Scientist: The target is an archaeal ArnR1-like winged helix-turn-helix domain-containing protein.

Target sequence: MSEPSFSVDASVLIGEGGVKLLIALRMGATTIEEVARLSGLNERVARAKFNTLQELGLVKEKEGRITLSSKGKTILEEVILECLRT

Starting nanobody, numbered sequentially like the target: QVQLQESGGGLVQPGGSLRLSCAASGRTDSIDTVSWFRQAPGKEREFVAVARWRGDRTFYADSVQGRFTVSRDDAKNTVYLQMNSLKPEDTAVYYCAIRVLGPYGDDYLYWGQGTQVTVSS

Backbone model:
């Protein structure tokens, strides 16, 4: 691997469902309902996945709106770059 | 459904080493990843390392890269965190956590009870 800024496998931290949730947030979702719709998950499952990502510091919630944290944006960019390289 | 038991914490001098263990019991066939986190008094829980439960993919926090290594004993359903070149800043309660895949595409994060690591002269 010749690019020093590229993570080995950042998606390991968040899993496939975590990636789908982060992508939904990047696409503009701000509620669990919107995330569920974009990810194909029911709202209970989407909430559970959000909670795990929040415990990891990758997402945040304020007044019912959910967003990527700065760490979440960085991890998602690394995952996307890894997918494009392969 | 899954129970976690950390062990291996203790008091160690700077520059020393410890190996933490995280033993999983119960339904371990649905575990996706094992992670290590740590929490120092008055601070937020901080990511340390993650590994796939099966396979060889790992990811480490910058602060521990090159000093800490995750390994597994699949026969014992146990994950280890080898901590070398320990510094006072590594003092914290260390938690293992697993991400379990649910039957409906959901996942859950289960936390162990923690083991204290203290790095002090």
């Amino acid at each position: 691997m010749s690019e020093p800024s590229f993570s080995v496998d950042a998606s390991v931290l968040i899993g496939e469902g975590g990636v789908k949730l982060l992508i939904a947030l990047r696409m503009g979702a701000t509620t669990i309902e919107e995330v569920a719709r974009l990810s194909g998950l029911n709202e209970r499952v989407a909430r559970a996945k959000f909670n795990t990502l929040q415990e990891l510091g990758l997402v945040k919630e304020k007044e019912g709106r959910i967003t990527l944290s700065s760490k979440g944006k960085t991890i998602l960019e690394e995952v996307i770059l890894e997918c494009l390289r392969t | 459904q899954v129970q976690l038991q950390e062990s291996g914490g203790g008091l160690v001098q700077p520059g020393g080493s410890l190996r933490l263990s995280c033993a999983a019991s119960g339904r371990t066939d649905s575990i996706d990843t094992v992670s290590w986190f740590r929490q120092a008094p008055g601070k937020e829980r901080e990511f340390v390392a993650v590994a796939r439960w099966r396979g060889d993919r790992t990811f480490y926090a910058d602060s521990v890269q090159g000093r800490f290594t995750v390994s597994r004993d699949d026969a014992k359903n146990t994950v280890y965190l080898q901590m070398n070149s320990l510094k006072p800043e590594d003092t914290a309660v260390y938690y293992c956590a697993i991400r379990v895949l649910g039957p409906y595409g959901d996942d859950y994060l289960y936390w162990g009870q923690g083991t204290q690591v203290t790095v002090s002269s």

Colleague: Every structure here is computed, and every verdict on binding is a prediction drawn from those structures, with nothing measured.

Scientist: The first trial is Arg99Gly, in the nanobody's CDR3. What happens?

Colleague: It is predicted to weaken binding, so the starting design remains the incumbent. Arg99 hydrogen-bonds to the backbone of target Val12 and Leu13 and rests against Ile14. Glycine has no side chain to do either job, and the variant cannot be placed reliably on the target. The long reach and hydrogen-bond donors of arginine probably help anchor the complex.

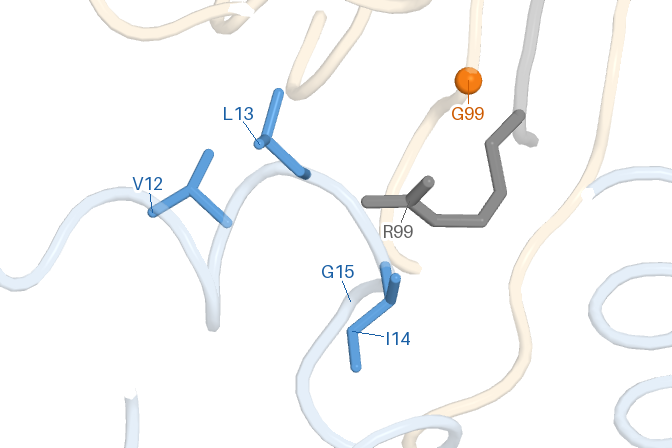
Arg99Gly beside target Val12, Leu13, Ile14 and Gly15, with the old side chain in gray, the new in orange and target residues in blue. Here and below, any dashes link polar atoms that lie close in one sampled model; the description keeps to bonds found in a majority of the models.

Scientist: What about Arg52Lys + Arg57Tyr + Phe59Trp, all in CDR2?

Colleague: Predicted affinity falls, and the incumbent stays. Both arginines lie against target Val12, Arg57 forms a salt bridge with target Asp9, and Phe59 grazes the target's Asp9 and Ala10. The variant has no trustworthy binding arrangement, so its contacts can't be read. It gives up a charge and adds aromatic bulk, but the effects of the mutations can't be separated.

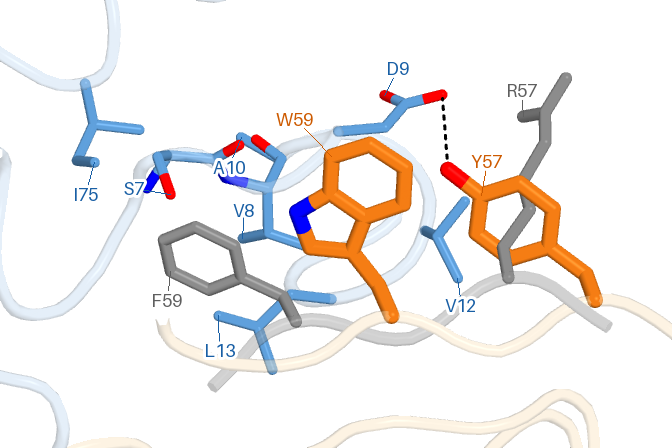
Phe59Trp and Arg57Tyr, with target residues including Asp9, Ala10, Val12 and Ile75.

Scientist: And Arg57Gly by itself?

Colleague: The modelled interaction gets stronger, and this becomes the incumbent. The salt bridge to target Asp9 disappears, and glycine only brushes target Val12. Elsewhere, binder Leu109 gains contact with target Glu55. Exposed salt bridges often contribute little because water competes for both charges, and glycine may let CDR2 settle more comfortably, though the contacts don't establish that.

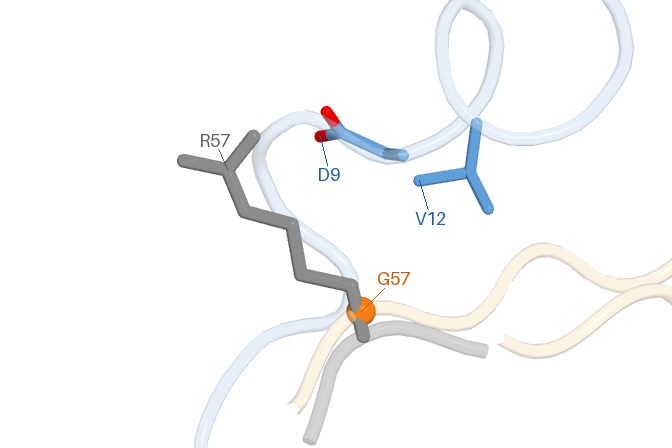
Arg57Gly near target Asp9 and Val12.

Scientist: How does Val50Ile fare, also in CDR2?

Colleague: It is expected to be a much weaker binder, so valine stays. Val50 sits against the hydrophobic target residues Val12 and Leu13. Isoleucine is just as greasy and only one carbon larger, yet no dependable pose emerges. I infer a snug fit with little spare room.

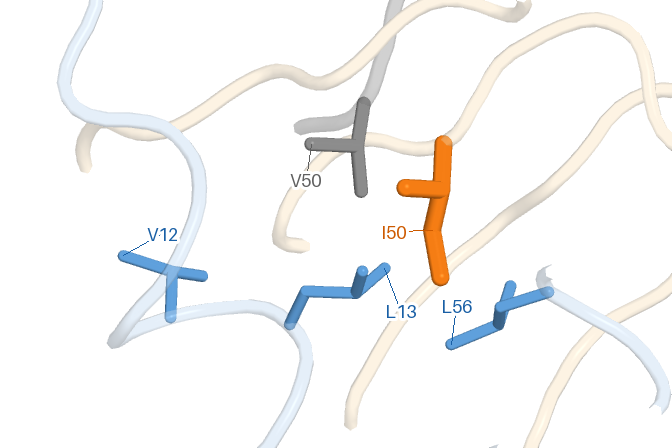
Val50Ile with target Val12, Leu13 and Leu56.

Scientist: What does Phe59Tyr do?

Colleague: It is predicted to strengthen binding and is carried forward. In the incumbent, Phe59 lies against target Asp9, Ala10, Ile75 and Glu78. Tyrosine keeps these contacts except for Glu78, so the contacts alone don't explain the gain. Plausibly the ring preserves the packing while the hydroxyl suits a site with polar neighbours.

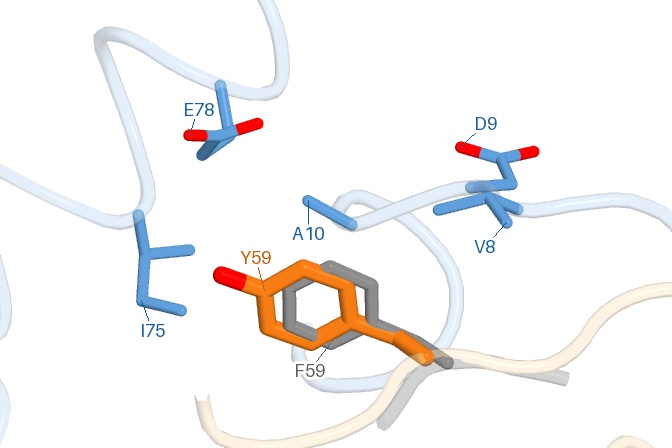
Phe59Tyr among target Val8, Asp9, Ala10, Ile75 and Glu78.

Scientist: Over in CDR3, what about Leu109Phe?

Colleague: Predicted affinity falls sharply, and the mutation is dropped. Leu109 nestles against Thr52, Glu55 and Leu56 on a target helix. Phenylalanine loses the Glu55 contact, and binder Asp107 loses its hydrogen bond to target Thr52, although binder Tyr59 now reaches target Leu13. A broad, rigid ring seems to fit this helix less well than a branched aliphatic chain.

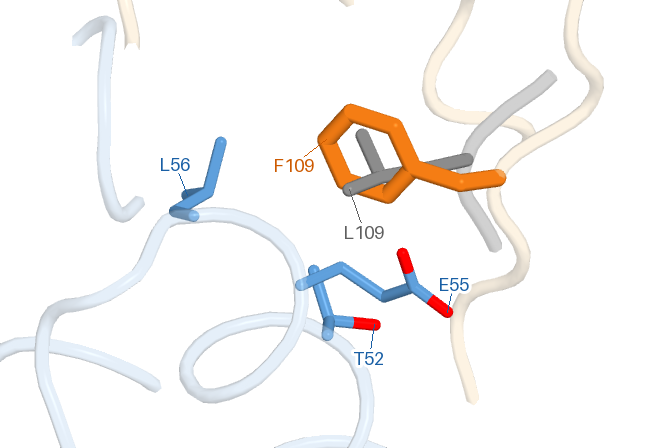
Leu109Phe beside target Thr52, Glu55 and Leu56.

Scientist: And its neighbour, with Tyr108Val?

Colleague: The modelled interaction gets much weaker, so tyrosine is retained. Either residue only skims target Thr52. The visible difference is at binder Asp107, which now hydrogen-bonds to that threonine through its backbone in place of the earlier bond. That is little to explain so large a loss. Tyr108 may support the shape of CDR3.

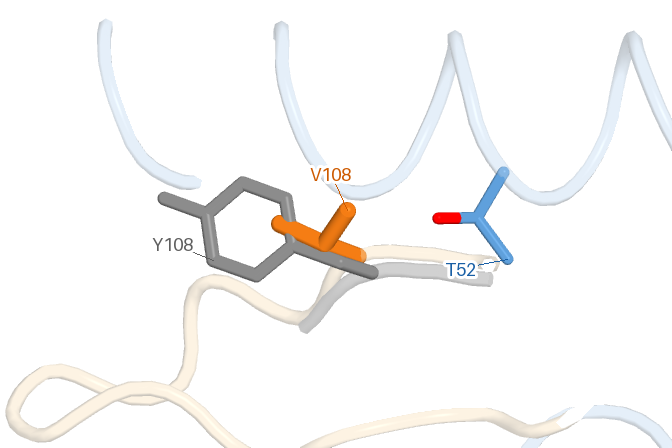
Tyr108Val near target Thr52.

Scientist: Back in CDR2, how about Thr58Phe?

Colleague: Predicted affinity is essentially unchanged, and the incumbent keeps threonine. Thr58 lightly touches the target's Phe6 to Asp9 loop and Val12. Phe58 leans on target Val8 and makes backbone-to-backbone hydrogen bonds with target Ser7 and Asp9, while binder Trp111 gains contact with target Leu56. Backbone bonds need no particular side chain, and these added contacts bring no clear predicted benefit.

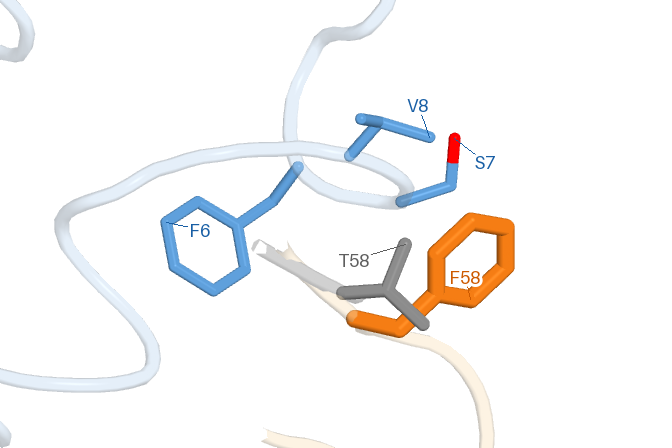
Thr58Phe alongside target Phe6, Ser7 and Val8.

Scientist: What comes of Arg52Gly + Tyr104Trp, in CDR2 and CDR3?

Colleague: The pair is predicted to weaken binding greatly, and neither is kept. Binder position 52 has only glancing contact with target Val12, before and after. Tyr104 brushes target Arg44 and Val45, whereas tryptophan brushes just Val45. Such faint contacts don't account for the result. Either mutation could disturb its own loop, and this trial can't say which matters.

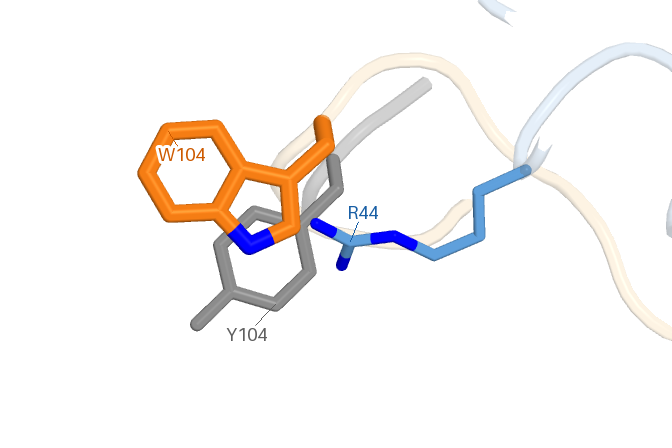
Tyr104Trp near target Arg44.

Scientist: And Ser35Leu + Ala51Leu, in CDR1 and CDR2?

Colleague: This variant is expected to be a stronger binder and takes over as incumbent. Ser35 hardly reaches target Leu13, but Leu35 makes hydrophobic contact with target Leu56. Ala51 grazes target Val12, while Leu51 has no consistent target partner. Binder Tyr59 also gains contact with target Leu13. Replacing a small polar residue beside a hydrophobic patch is an appealing explanation, but the credit belongs to the pair.

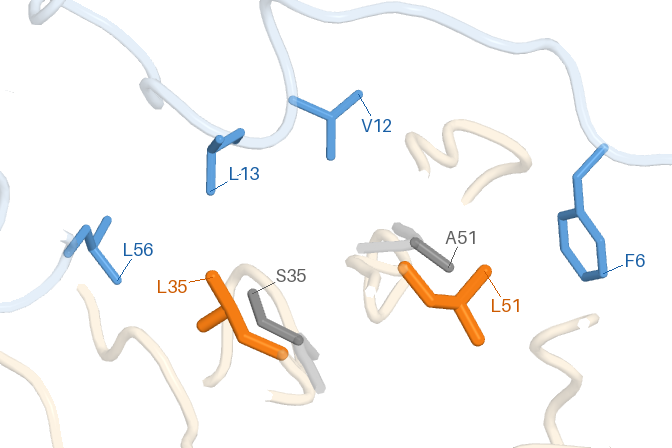
Ser35Leu and Ala51Leu with target Phe6, Val12, Leu13 and Leu56.

Scientist: On that design, what does Arg99Leu do?

Colleague: Predicted affinity falls steeply, so arginine stays. Its hydrogen bonds to the backbone of target Val12 and Leu13 are impossible for a leucine side chain, and the complex no longer takes a reliable form. Although those target residues are hydrophobic, what they apparently need from this position is a donor for their backbone carbonyls.

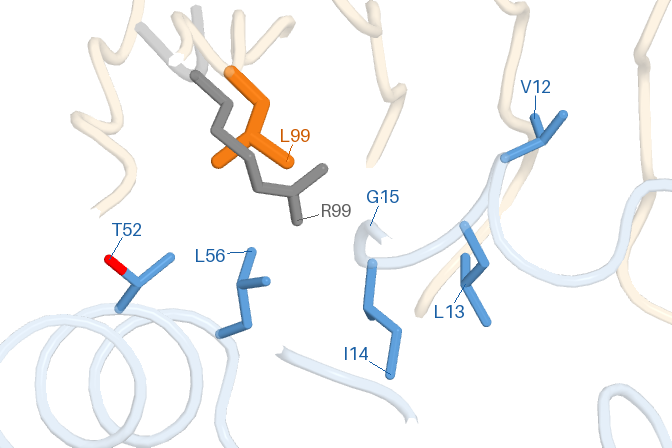
Leu in place of binder Arg99, with target residues including Val12, Leu13, Ile14 and Gly15.

Scientist: How about Gly57Arg + Tyr108Val?

Colleague: The modelled interaction gets weaker, leaving the incumbent in place. Gly57 lightly touches target Ser7 and Val12. The restored arginine lies against Val12 without recovering its salt bridge to target Asp9. Binder position 108 still only skims target Thr52, while binder Asp107 gains packing there. The direction agrees with the earlier single mutations at both positions, but this loss can't be divided between them.

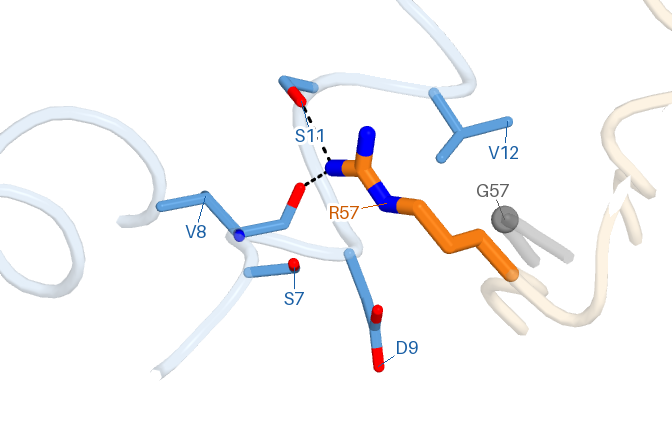
Gly57Arg near target Ser7, Val8, Asp9, Ser11 and Val12.

Scientist: What about Leu109Phe again, now with leucines at binder positions 35 and 51?

Colleague: Once more it is expected to be a far weaker binder, and it is set aside. Leu109 still meets target Thr52, Glu55 and Leu56, and this time the phenylalanine variant has no credible placement at all. Seeing the loss in both backgrounds supports the idea that the ring is a poor shape for this site.

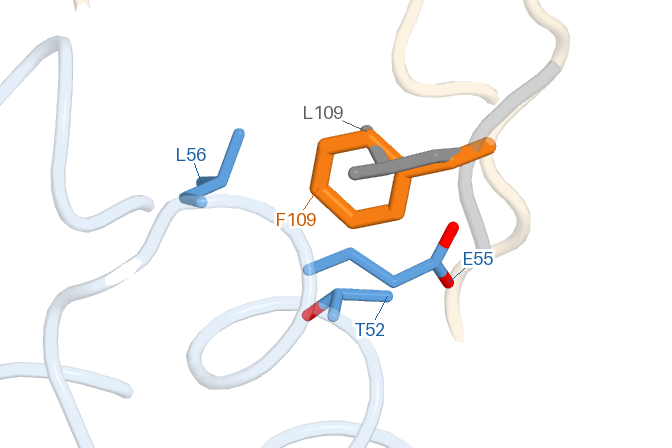
Leu109Phe, with the variant laid onto the earlier design's pose, beside target Thr52, Glu55 and Leu56.

Scientist: And Leu35Phe + Thr58Ile + Leu109Ile, one in each CDR?

Colleague: Predicted affinity rises, and all three enter the new incumbent. Leu35 touches target Leu56, while Phe35 spans both Leu13 and Leu56. By now Thr58 already contacts target Phe6 and pairs its backbone with target Ser7 and Asp9; isoleucine keeps all that and adds target Val8. Ile109 retains leucine's contacts with target Thr52, Glu55 and Leu56.

Elsewhere, binder Asp56 gains a hydrogen bond to target Ser7, binder Arg99 gains one to the backbone of target Ile14, and binder Tyr59 loses touch with target Leu13. Fuller hydrophobic coverage may help, but this trial isolates no single cause.

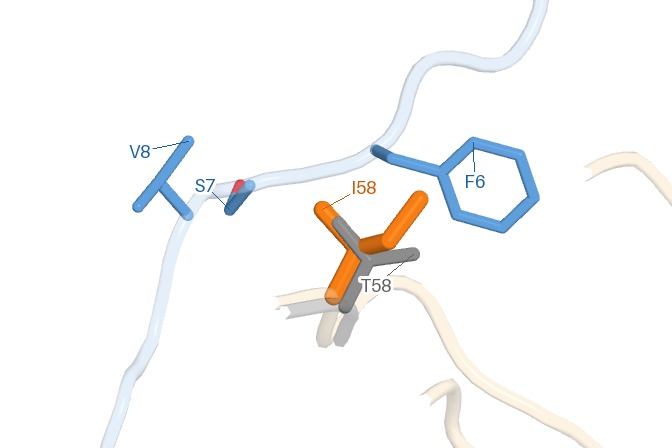
Thr58Ile alongside target Phe6, Ser7 and Val8.

Scientist: How does Arg99Leu fare in this background?

Colleague: It is again predicted to weaken binding severely, so the incumbent stands. Arg99 now hydrogen-bonds to the backbone of target Val12, Leu13 and Ile14, and with leucine the pose becomes uncertain. The added hydrophobic contacts elsewhere apparently cannot substitute for this polar anchor.

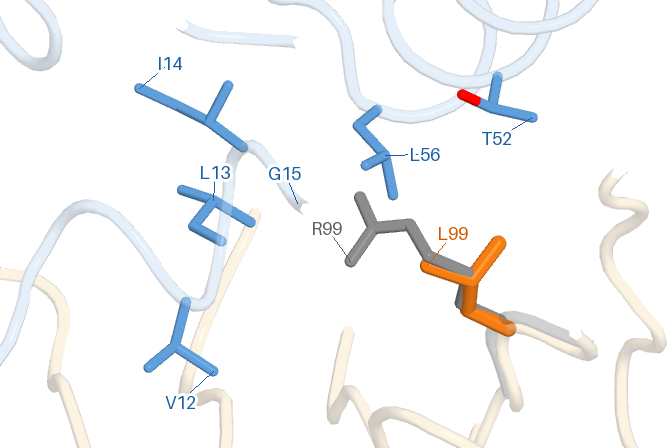
Arg99Leu, with the variant superimposed on the earlier design's pose, near target residues including Val12, Leu13 and Ile14.

Scientist: What if position 58 goes back, with Ile58Thr?

Colleague: The modelled interaction holds about steady, and isoleucine stays. Threonine gives up the packing against target Phe6 and Val8, keeps the backbone pairing with Ser7 and Asp9, and adds a hydrogen bond to Ser7's backbone. Binder Asp56 loses its bonds to Ser7, while binder Tyr59 regains target Leu13. This suggests the triple mutation's gain owes more to Phe35, Ile109 or both than to Ile58.

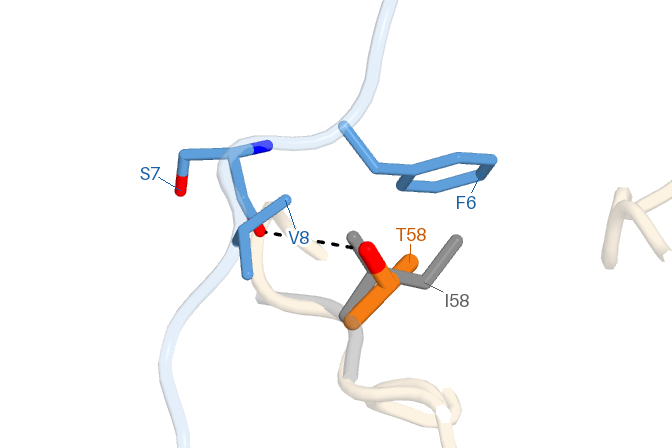
Ile58Thr next to target Phe6, Ser7 and Val8.

Scientist: And Arg99Val?

Colleague: Predicted affinity falls a long way, and arginine is kept. Valine's short, nonpolar side chain cannot hydrogen-bond to the backbone of target Val12, Leu13 and Ile14, and the variant's position on the target is unresolved. Glycine, leucine and valine all lack side-chain donors, which is the likeliest common cause.

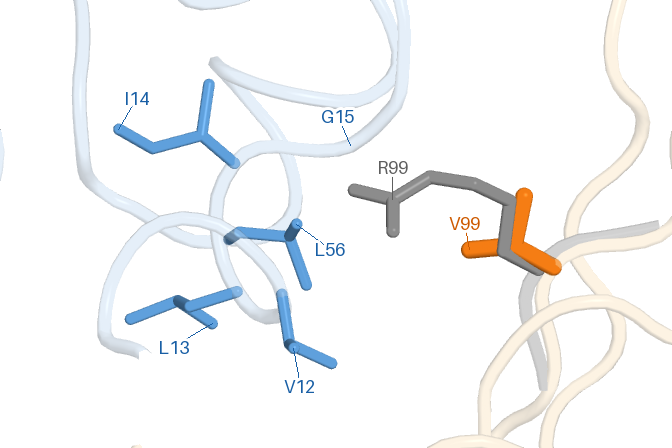
Arg99Val, with the variant overlaid on the earlier design's pose, near target Val12, Leu13, Ile14, Gly15 and Leu56.

Scientist: What does Ile58Leu do?

Colleague: It is expected to bind about as well as the incumbent, which stays. Leucine keeps the contacts with target Phe6 and Val8 and the backbone bonds to Ser7 and Asp9. Binder Asp56 trades its backbone-to-backbone bond with Ser7 for a side-chain bond to that backbone, and settles against Phe6 and Ser7. Position 58 seems tolerant, perhaps because its backbone does most of the work.

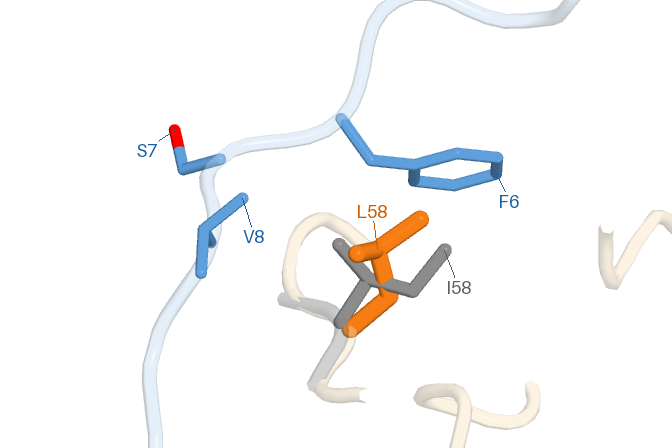
Ile58Leu by target Phe6, Ser7 and Val8.

Scientist: How about Phe35Thr + Asp56Thr + Tyr59Val?

Colleague: The modelled interaction gets far weaker, and none is adopted. In the incumbent, Phe35 covers target Leu13 and Leu56, and Asp56 hydrogen-bonds to target Ser7. Tyr59 lies against target Asp9, Ala10, Ile75 and Glu78, and by now hydrogen-bonds to Glu78. The variant yields no convincing complex. Losing both aromatic rings plausibly leaves gaps, but the blame can't be assigned to one mutation.

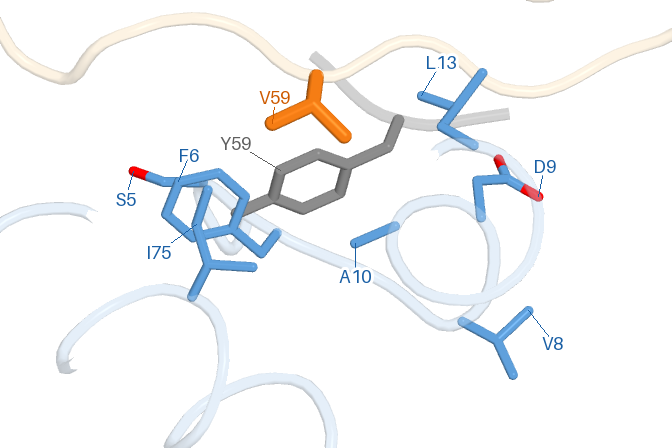
Tyr59Val with target residues including Asp9, Ala10, Leu13 and Ile75.

Scientist: Which design is best overall?

Colleague: The incumbent, which differs from the start by Ser35Phe + Ala51Leu + Arg57Gly + Thr58Ile + Phe59Tyr + Leu109Ile. It is expected to be a much stronger binder than the starting nanobody, and its interface is predicted with confidence.

Its sequence is: QVQLQESGGGLVQPGGSLRLSCAASGRTDSIDTVFWFRQAPGKEREFVAVLRWRGDGIYYADSVQGRFTVSRDDAKNTVYLQMNSLKPEDTAVYYCAIRVLGPYGDDYIYWGQGTQVTVSS

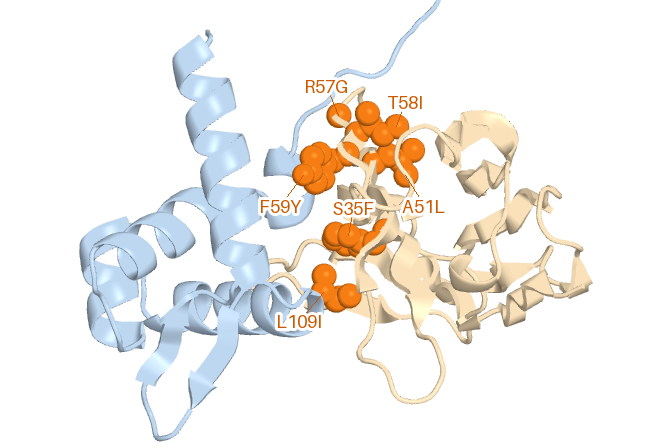
The whole final complex, with the target in pale blue, the binder in pale orange and side chains that differ from the start as orange spheres.

Scientist: So what does this target want from a binder?

Colleague: The predictions favor hydrophobic cover for target Val12, Leu13 and Leu56, supplied by binder Phe35, Phe37, Phe47 and Val50, with Arg99 donating hydrogen bonds to the target backbone from Val12 to Ile14. Along the target's Phe6 to Asp9 loop, they favor backbone pairing through binder position 58, where threonine, isoleucine, leucine and phenylalanine are all tolerated. Nearby, they prefer glycine to arginine at binder position 57, and tyrosine to phenylalanine at 59, facing target Ile75 and Glu78.

Against target Thr52, Glu55 and Leu56, they favor leucine or isoleucine at binder position 109. Binder Asp106 and Asp107 form salt bridges with target Arg44 and Lys49, and binder Trp111 hydrogen-bonds to target Glu55, though no trial tests those binder residues.

The predictions argue against replacing binder Arg99 with a nonpolar residue, enlarging Val50, putting phenylalanine at 109, or swapping Tyr108 for valine, even though that tyrosine scarcely meets the target.